# Mutating a minibinder against a type 11 methyltransferase

The target is a type 11 methyltransferase, possibly just one domain of it. Its binding site spans several strands and the neighbouring helices and loops, mixing hydrophobic patches with exposed backbone and charged residues.

Target sequence: MKVKSGIAEDLPYEDAEFDTVLMNGTPSYINDLGKSFDEAFRVLKPGGNILVVDVPAESSYGLLYRLAKSSDSWDDPYLKKIAPEHPYPVEFTKAAIWRTTEEKVNLLLQAGFVNLEFAQTLTRHPKYSDYLVEEPVTGFDRGDYVAIPARKP

The starting binder, 66 residues long: MSKPEKALEAIEKIIDSGGNNEPYEYDSDDDPLSFEDLNELFSLISRLMKEKGILPPPFSFFLFRR

The two are predicted to dock like this:
């Protein structure tokens, strides 16, 4: 396992070098996500796959974290009633670019990916999500953590 | 150890080291991860993140090559 210096929007690799690209949590910290998906598509071999995993902006976490960002704190009494007991530091929510699942789907399709599927976990109340193992289920209608596998034709 | 479990092992090393958002190359002698392997990998990642108490996870960006 090794690292080359680079960014998601301009990968330091040739066309069709890789079989699989995994983006776990990283989409929220990429300024031009569309360009990063274009680069992932370029470096993937035909028949290769991408797996995009992130917290959707429309999810319970996405909403709560943006409310905490607007208050610059988790100390609001109403937020404390429903937030996870150990929420992510406010600085990370302030740095994130929150995108909906639909926005990510549109960018994946624009890059040329096909066969998009959806799996979700953390579908329960946010207060309990820190400590419960939950097997993923199909869809993206209630999960705080959503995976989108897709294929390069 | 399955292909998704090997991939998870690499992800865990990055998370344990404090992580960063640079792309990581993963070279393997195994056949590529199938579409079904990706579903299993998501389940394993979700379990790992809950066990470590770091949800949402900050970063794992991996490029897998045979």
């Amino acid at each position: 396992m090794k690292v080359k210096s680079g960014i998601a929007e301009d990968l330091p690799y040739e066309d069709a070098e890789f079989d699989t690209v995994l983006m776990n949590g990283t989409p929220s910290y990429i300024n031009d996500l569309g360009k990063s998906f274009d680069e992932a598509f370029r470096v993937l071999k035909p028949g290769g796959n991408i797996l995009v995993v992130d917290v959707p902006a429309e999810s319970s976490y996405g909403l709560l974290y943006r409310l905490a960002k607007s208050s610059d704190s988790w100390d609001d009494p109403y937020l404390k009633k429903i937030a996870p007991e150990h929420p992510y530091p406010v600085e990370f929510t302030k740095a994130a670019i929150w995108r909906t699942t639909e926005e990510k789907v549109n960018l994946l399709l624009q890059a040329g990916f096909v066969n998009l599927e959806f799996a979700q976990t953390l579908t329960r109340h946010p207060k309990y999500s820190d400590y419960l193992v939950e097997e993923p289920v199909t869809g993206f209608d209630r999960g705080d953590y959503v995976a989108i596998p897709a294929r390069k034709p | 150890m399955s292909k998704p479990e090997k991939a998870l092992e690499a992800i865990e090393k990055i998370i344990d080291s404090g992580g960063n958002n640079e792309p990581y190359e993963y070279d393997s002698d195994d056949d590529p991860l199938s579409f079904e392997d990706l579903n299993e990998l998501f389940s394993l990642i979700s379990r790992l993140m809950k066990e470590k108490g770091i949800l949402p996870p900050p970063f794992s960006f991996f490029l897998f090559r045979r």

All structures and outcomes here are computed, and none has been checked by experiment. Each design mutates the best binder so far, the incumbent, and is compared with it.

## Pro56Val/Phe61Arg

Is Pro56Val/Phe61Arg harmful or helpful to the predicted complex? Very harmful. In the incumbent, loop residue Pro56 rests against target Val55 and nearby tyrosines, while Phe61, on the second strand, contacts target Ala8, Leu11, Val21 and Met23. The mutant cannot be placed reliably. Arginine's charge probably suits that hydrophobic patch poorly, though either mutation could be responsible.

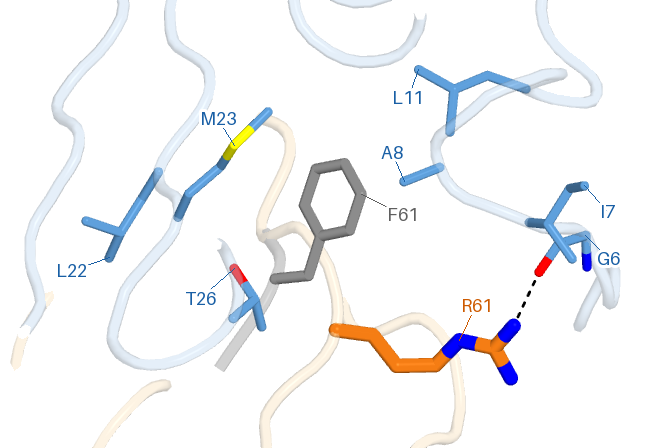
Phe61Arg near target Ala8, Leu11 and Met23, with the old side chain gray, the new orange and target residues blue. Here and below, any dashes link polar atoms that lie close in one sampled model; a bond that most other predictions lack is treated as absent in the text.

## Glu25Met/Phe42Leu

Would Glu25Met/Phe42Leu be expected to mature affinity? No, it erodes predicted affinity sharply. Glu25, on the first strand, hydrogen-bonds to target Tyr13, and Phe42, on the second helix, fills a pocket including target Val53, Ala119 and Tyr145. No dependable complex emerges, perhaps because methionine lacks the carboxylate and leucine fills less space.

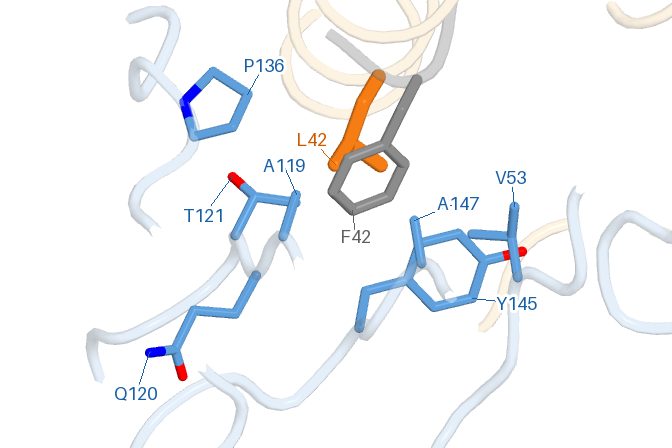
Phe42Leu among target Val53, Ala119 and Tyr145.

## Phe42Lys/Leu63Ala

Does Phe42Lys/Leu63Ala do anything to predicted binding? Yes, it weakens it greatly. Lysine brings charge to the largely nonpolar Phe42 pocket, while alanine trims a strand side chain that lay against target Tyr13, Phe18 and Val21. Either could explain why the binder finds no convincing position.

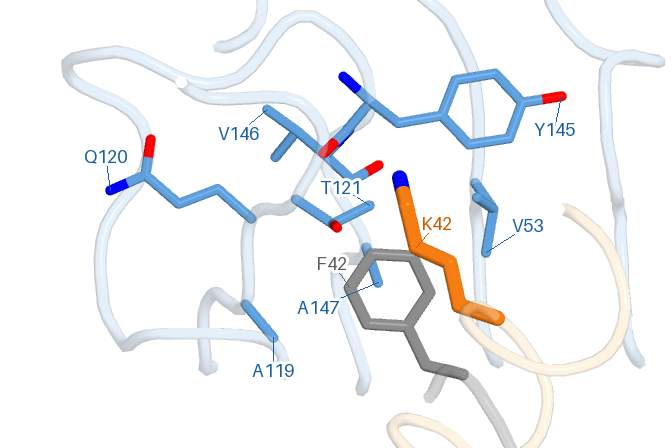
Phe42Lys near target Val53, Tyr145 and Ala147.

## Leu33Arg

If we swap in Leu33Arg, does the modelled binder hold on any differently? Yes, it loses much of its hold. Loop residue Leu33 originally touches target Thr20. A long, charged replacement may fit badly there, but the mutant's placement is too uncertain to tell.

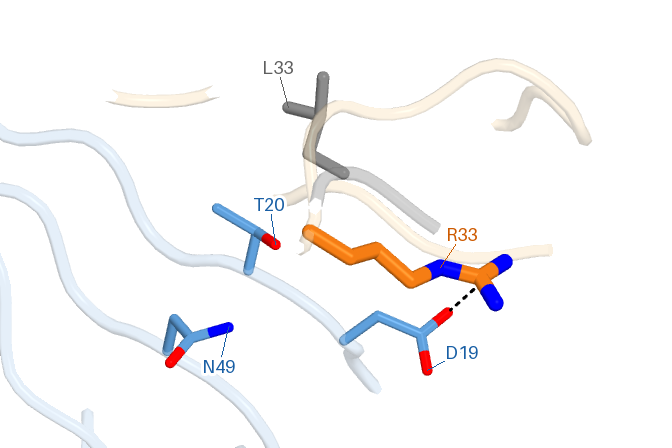
Leu33Arg beside target Asp19, Thr20 and Asn49.

## Ser43Ala

Is the Ser43Ala variant predicted to bind more strongly? Yes, and it becomes the incumbent. This second-helix position gives up a hydrogen bond to target Glu135 but stays against target Pro136. Binder Ser46 and Leu55 now reach target Tyr145, and binder Leu33 bonds through its backbone to target Asn49. Alanine favors helices, which may outweigh the lost bond.

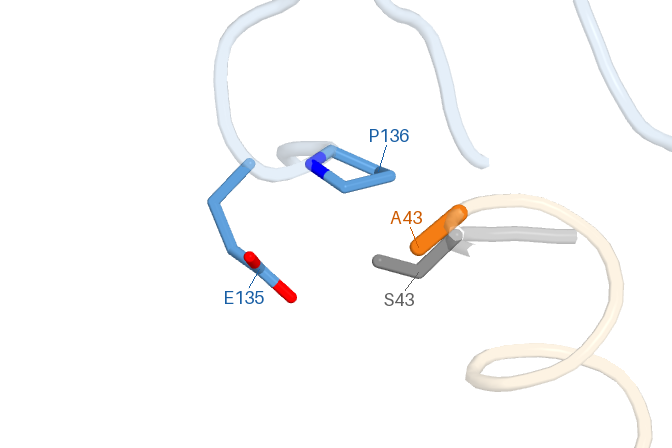
Ser43Ala beside target Glu135 and Pro136.

## Pro58Ala

Does Pro58Ala harm or help the predicted complex? Neither; it is roughly neutral and is not kept. The loop proline only grazes target Asn24 and Tyr88, and alanine merely brushes target Gly25, so little packing seems to be at stake here.

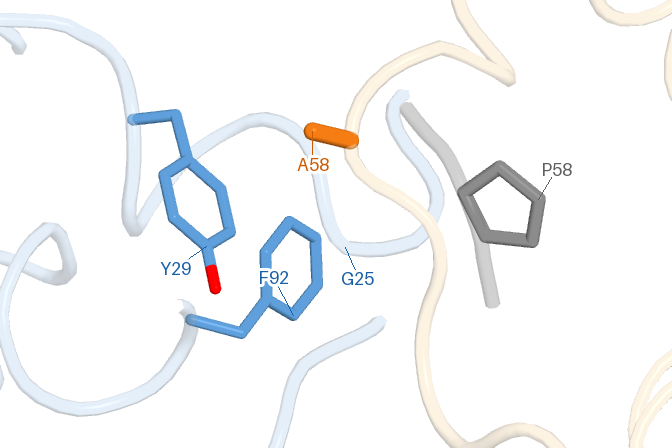
Pro58Ala near target Gly25, Tyr29 and Phe92, with the old binder overlaid on the new pose.

## Pro23Leu/Pro58Ala

Would Pro23Leu/Pro58Ala count as affinity-maturing? Yes, predicted affinity rises, and both mutations are carried forward. On the first strand, Leu23 keeps proline's contacts with target Gly6 and Leu11 and adds target Lys4, Pro12 and Tyr13. It also forms a backbone hydrogen bond with that lysine, plausibly using the amide hydrogen proline lacks. Since Pro58Ala alone is neutral, leucine likely drives the gain.

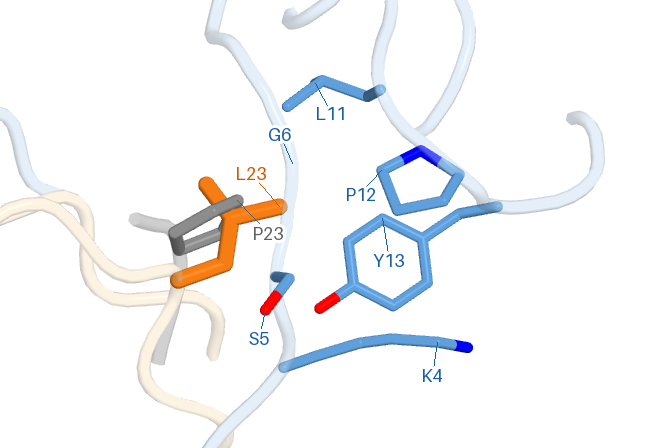
Pro23Leu among target Lys4, Leu11, Pro12 and Tyr13.

## Leu33Ile/Phe35Tyr

Does Leu33Ile/Phe35Tyr affect predicted binding at all? Yes, it weakens it severely. On the second helix, Tyr35 retains phenylalanine's contacts, including target Asn49, Glu117 and Pro149, and adds a hydrogen bond to the backbone of target Asn115. Binder Ile33 adds a backbone bond to target Thr20. These contacts do not explain the loss.

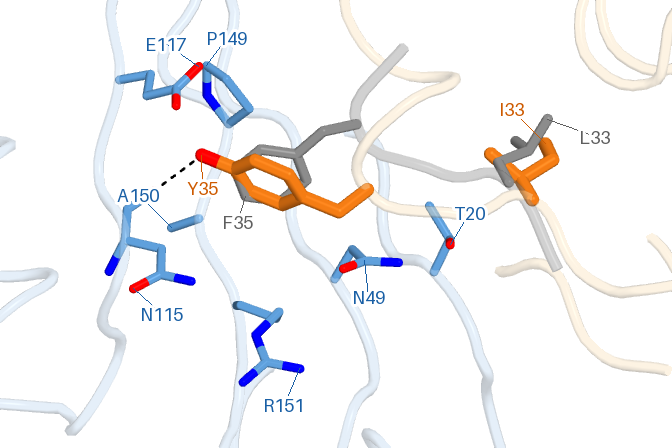
Leu33Ile/Phe35Tyr near target Thr20, Asn49, Asn115 and Pro149.

## Leu38Gln/Phe62Leu

With Leu38Gln/Phe62Leu, does the binder's predicted grip change? Yes, it loosens greatly. Helix residue 38 still meets target Asn49 and Leu51, but is now polar. Strand residue 62 keeps its backbone bond to target Leu22 but loses target Met1. Poorer hydrophobic packing at either position is a plausible cause.

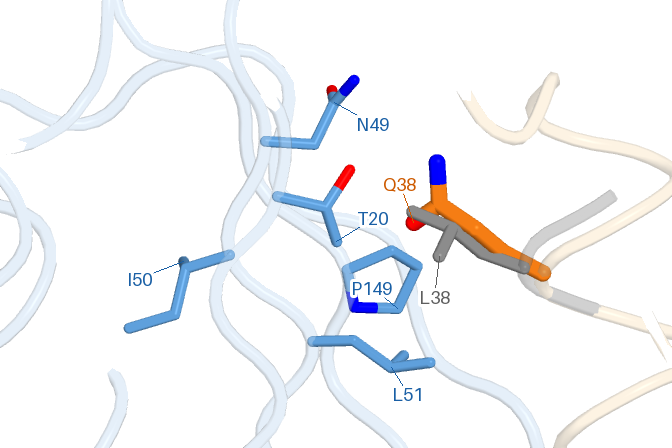
Leu38Gln beside target Asn49, Leu51 and Pro149.

## Asp27Asn

Is the Asp27Asn variant predicted to bind more strongly? No, it appears comparable, and the incumbent stays. Removing this first-strand charge breaks a salt bridge with target Lys2, which suggests that the pairing contributes little.

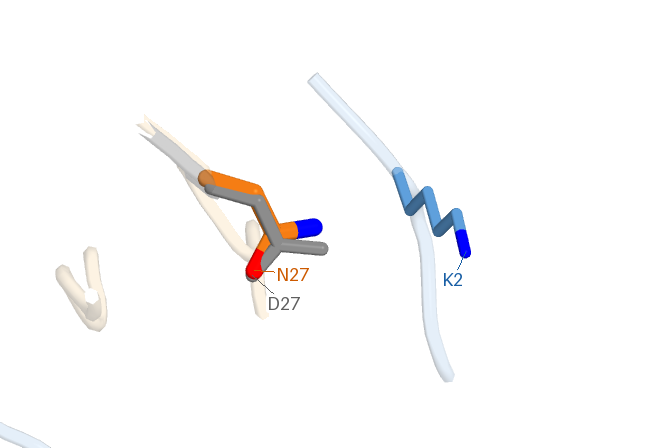
Asp27Asn beside target Lys2.

## Glu22Asn/Glu25Lys

Is Glu22Asn/Glu25Lys harmful or helpful to the modelled complex? Harmful. Loop residue 22 leaves target Val3. Binder Lys25 touches target Phe18 but lacks glutamate's hydrogen bonds to target Tyr13 and the Lys2 backbone. Together, the mutations may loosen the first strand.

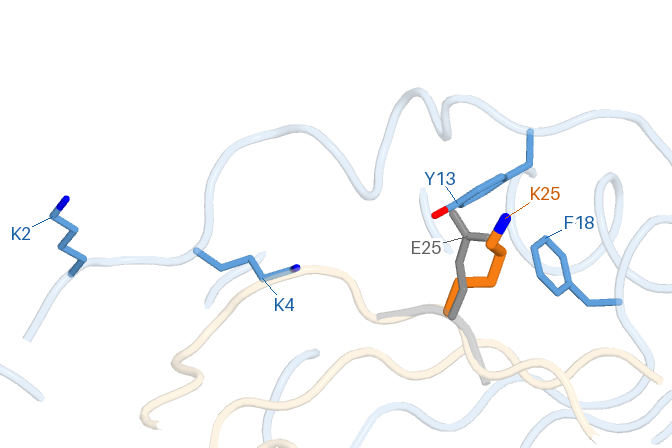
Glu25Lys near target Lys2, Tyr13 and Phe18.

## Leu33Ile/Phe35Trp

Would Leu33Ile/Phe35Trp be expected to mature affinity? No, predicted affinity falls steeply, and no trustworthy pose remains. Tryptophan may be too bulky for the place Phe35 occupies by target Asn49 and Pro149. However, Leu33Ile also accompanies the tyrosine variant and could underlie both losses.

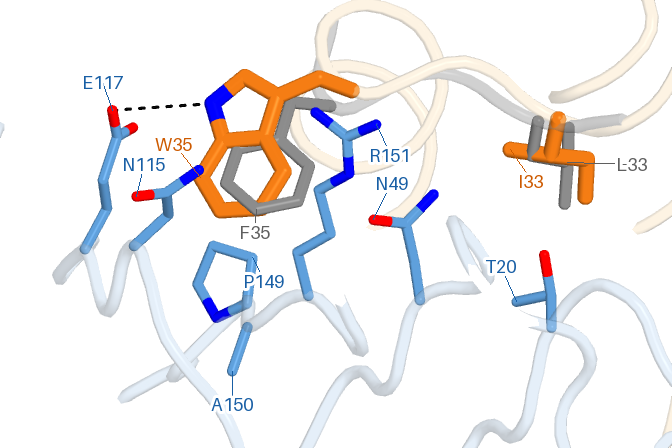
Leu33Ile/Phe35Trp near target Thr20, Asn49 and Pro149.

## Glu22Met/Phe42Tyr

Does Glu22Met/Phe42Tyr do anything to computed binding? Yes, it weakens it. Binder Met22 keeps target Val3 and adds Ser5, while Tyr42 stays in its pocket and hydrogen-bonds to target Thr121 and Tyr145. Binder Leu33 and Phe35, however, lose contacts with target Asn49. Burying a hydroxyl may cost more than its bonds repay, although neither mutation is tested alone.

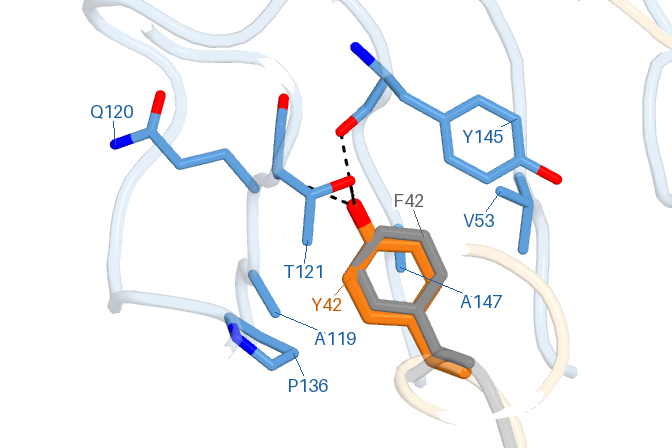
Phe42Tyr among target Val53, Thr121 and Tyr145.

## Phe64Met/Arg65Ser

If we swap in Phe64Met/Arg65Ser, does the binder hold on differently? Yes, it is predicted to hold on better, and it becomes the incumbent. The second strand slips along the target by one residue. Ser65 gives up arginine's salt bridge to target Glu17 and takes over Phe64's backbone bonds to target Asp19 and Thr20. Met64 settles against target Tyr13, Phe18 and Val21, where its flexible, nonpolar chain may fit well. The credit belongs to the pair.

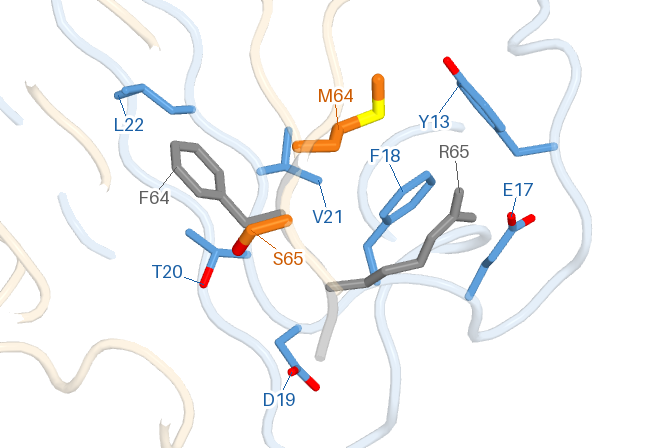
Phe64Met/Arg65Ser along target Tyr13, Phe18, Asp19, Thr20 and Val21.

## Leu55Lys/Met64Phe

Is the Leu55Lys/Met64Phe variant predicted to bind more strongly? No, it appears far weaker. Loop residue 55 trades target Pro84 and Ser129 for His86, Pro87 and a salt bridge with Asp130. Binder Phe64 leaves methionine's patch and pairs with target Asp19 and Thr20 again. Undoing the strand shift may hurt, as may the loop's new charge.

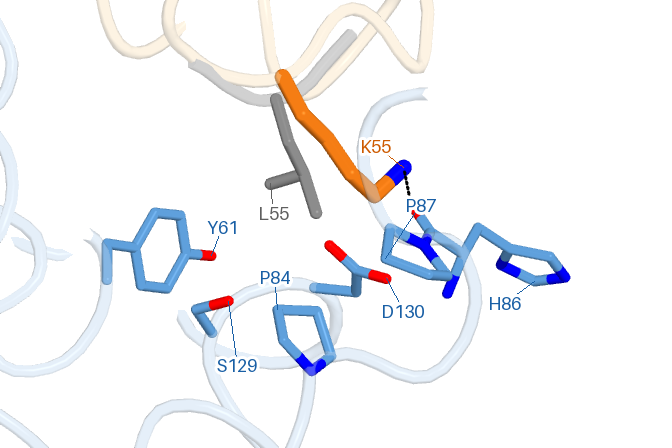
Leu55Lys near target His86, Pro87 and Asp130.

## Leu33Pro/Met64Phe

Does Leu33Pro/Met64Phe harm or help the predicted complex? It harms it badly, leaving no reliable arrangement. Proline cannot donate a backbone hydrogen bond and may break Leu33's link to target Asn49. Losing Met64's fit against target Tyr13, Phe18 and Val21 could also contribute.

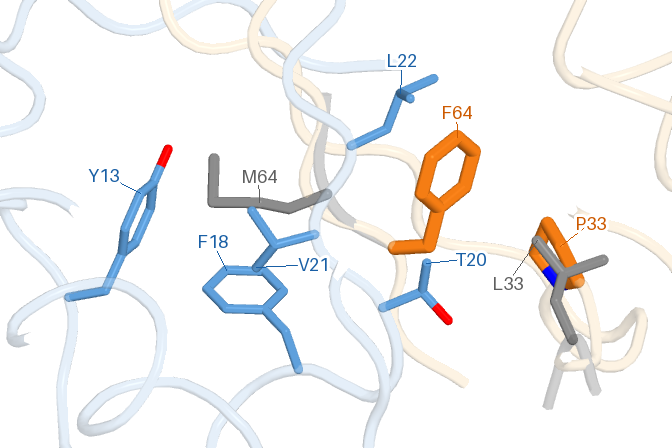
Leu33Pro/Met64Phe with target Tyr13, Phe18, Thr20 and Leu22.

## Asp16Glu/Pro57Gly

Would Asp16Glu/Pro57Gly count as affinity-maturing? No, predicted affinity stays flat, and the incumbent remains. Position 16, on the first helix, has no lasting target contact in either form. Loop residue 57 exchanges packing against target Tyr65 and Tyr88 for a backbone bond to target Tyr29, possibly an even trade.

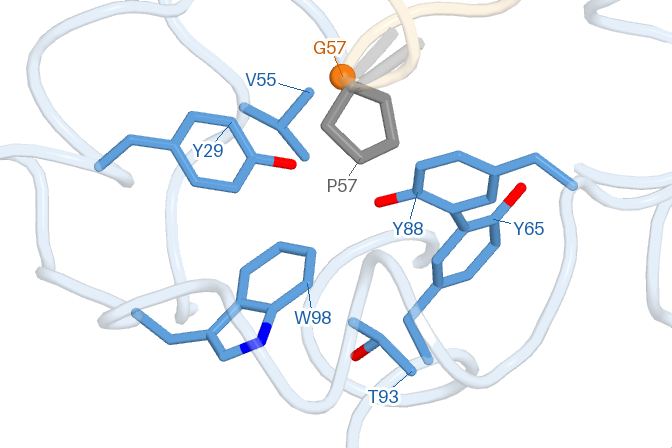
Pro57Gly near target Tyr29, Tyr65 and Tyr88.

## What this target wants

The best design carries Pro23Leu/Ser43Ala/Pro58Ala/Phe64Met/Arg65Ser. Its interface is modelled with confidence and is predicted to be far better than the starting one.

Its sequence: MSKPEKALEAIEKIIDSGGNNELYEYDSDDDPLSFEDLNELFALISRLMKEKGILPPAFSFFLMSR

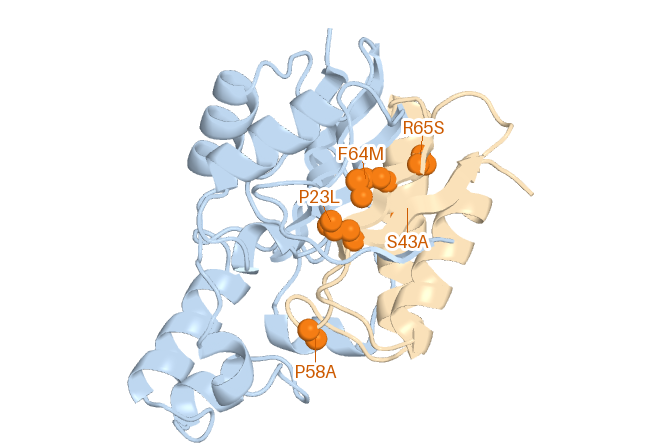
The final complex, with the target pale blue, the binder pale orange and mutated side chains as orange spheres.

The predictions favor two binder strands that pair with the target's backbone and cover its hydrophobic patches. On the first, they favor leucine over proline at 23, with Glu25 bonded to target Lys2 and Tyr13. On the second, they favor nonpolar Phe62 by target Leu11 and Met23, and flexible Met64 by target Phe18, together with small Ser65.

On the second helix, the favored face is hydrophobic: Phe35, Leu38 and Phe42, with a small alanine at 43. Binder positions 16, 27, 57 and 58 tolerate the substitutions tried.

The predictions disfavor arginine at 33. On the evidence of paired mutations only, they also disfavor other replacements for Leu33, Phe35 or Phe42, and charged or polar groups in the hydrophobic patches. An extra hydrogen bond or salt bridge does not by itself promise stronger predicted binding.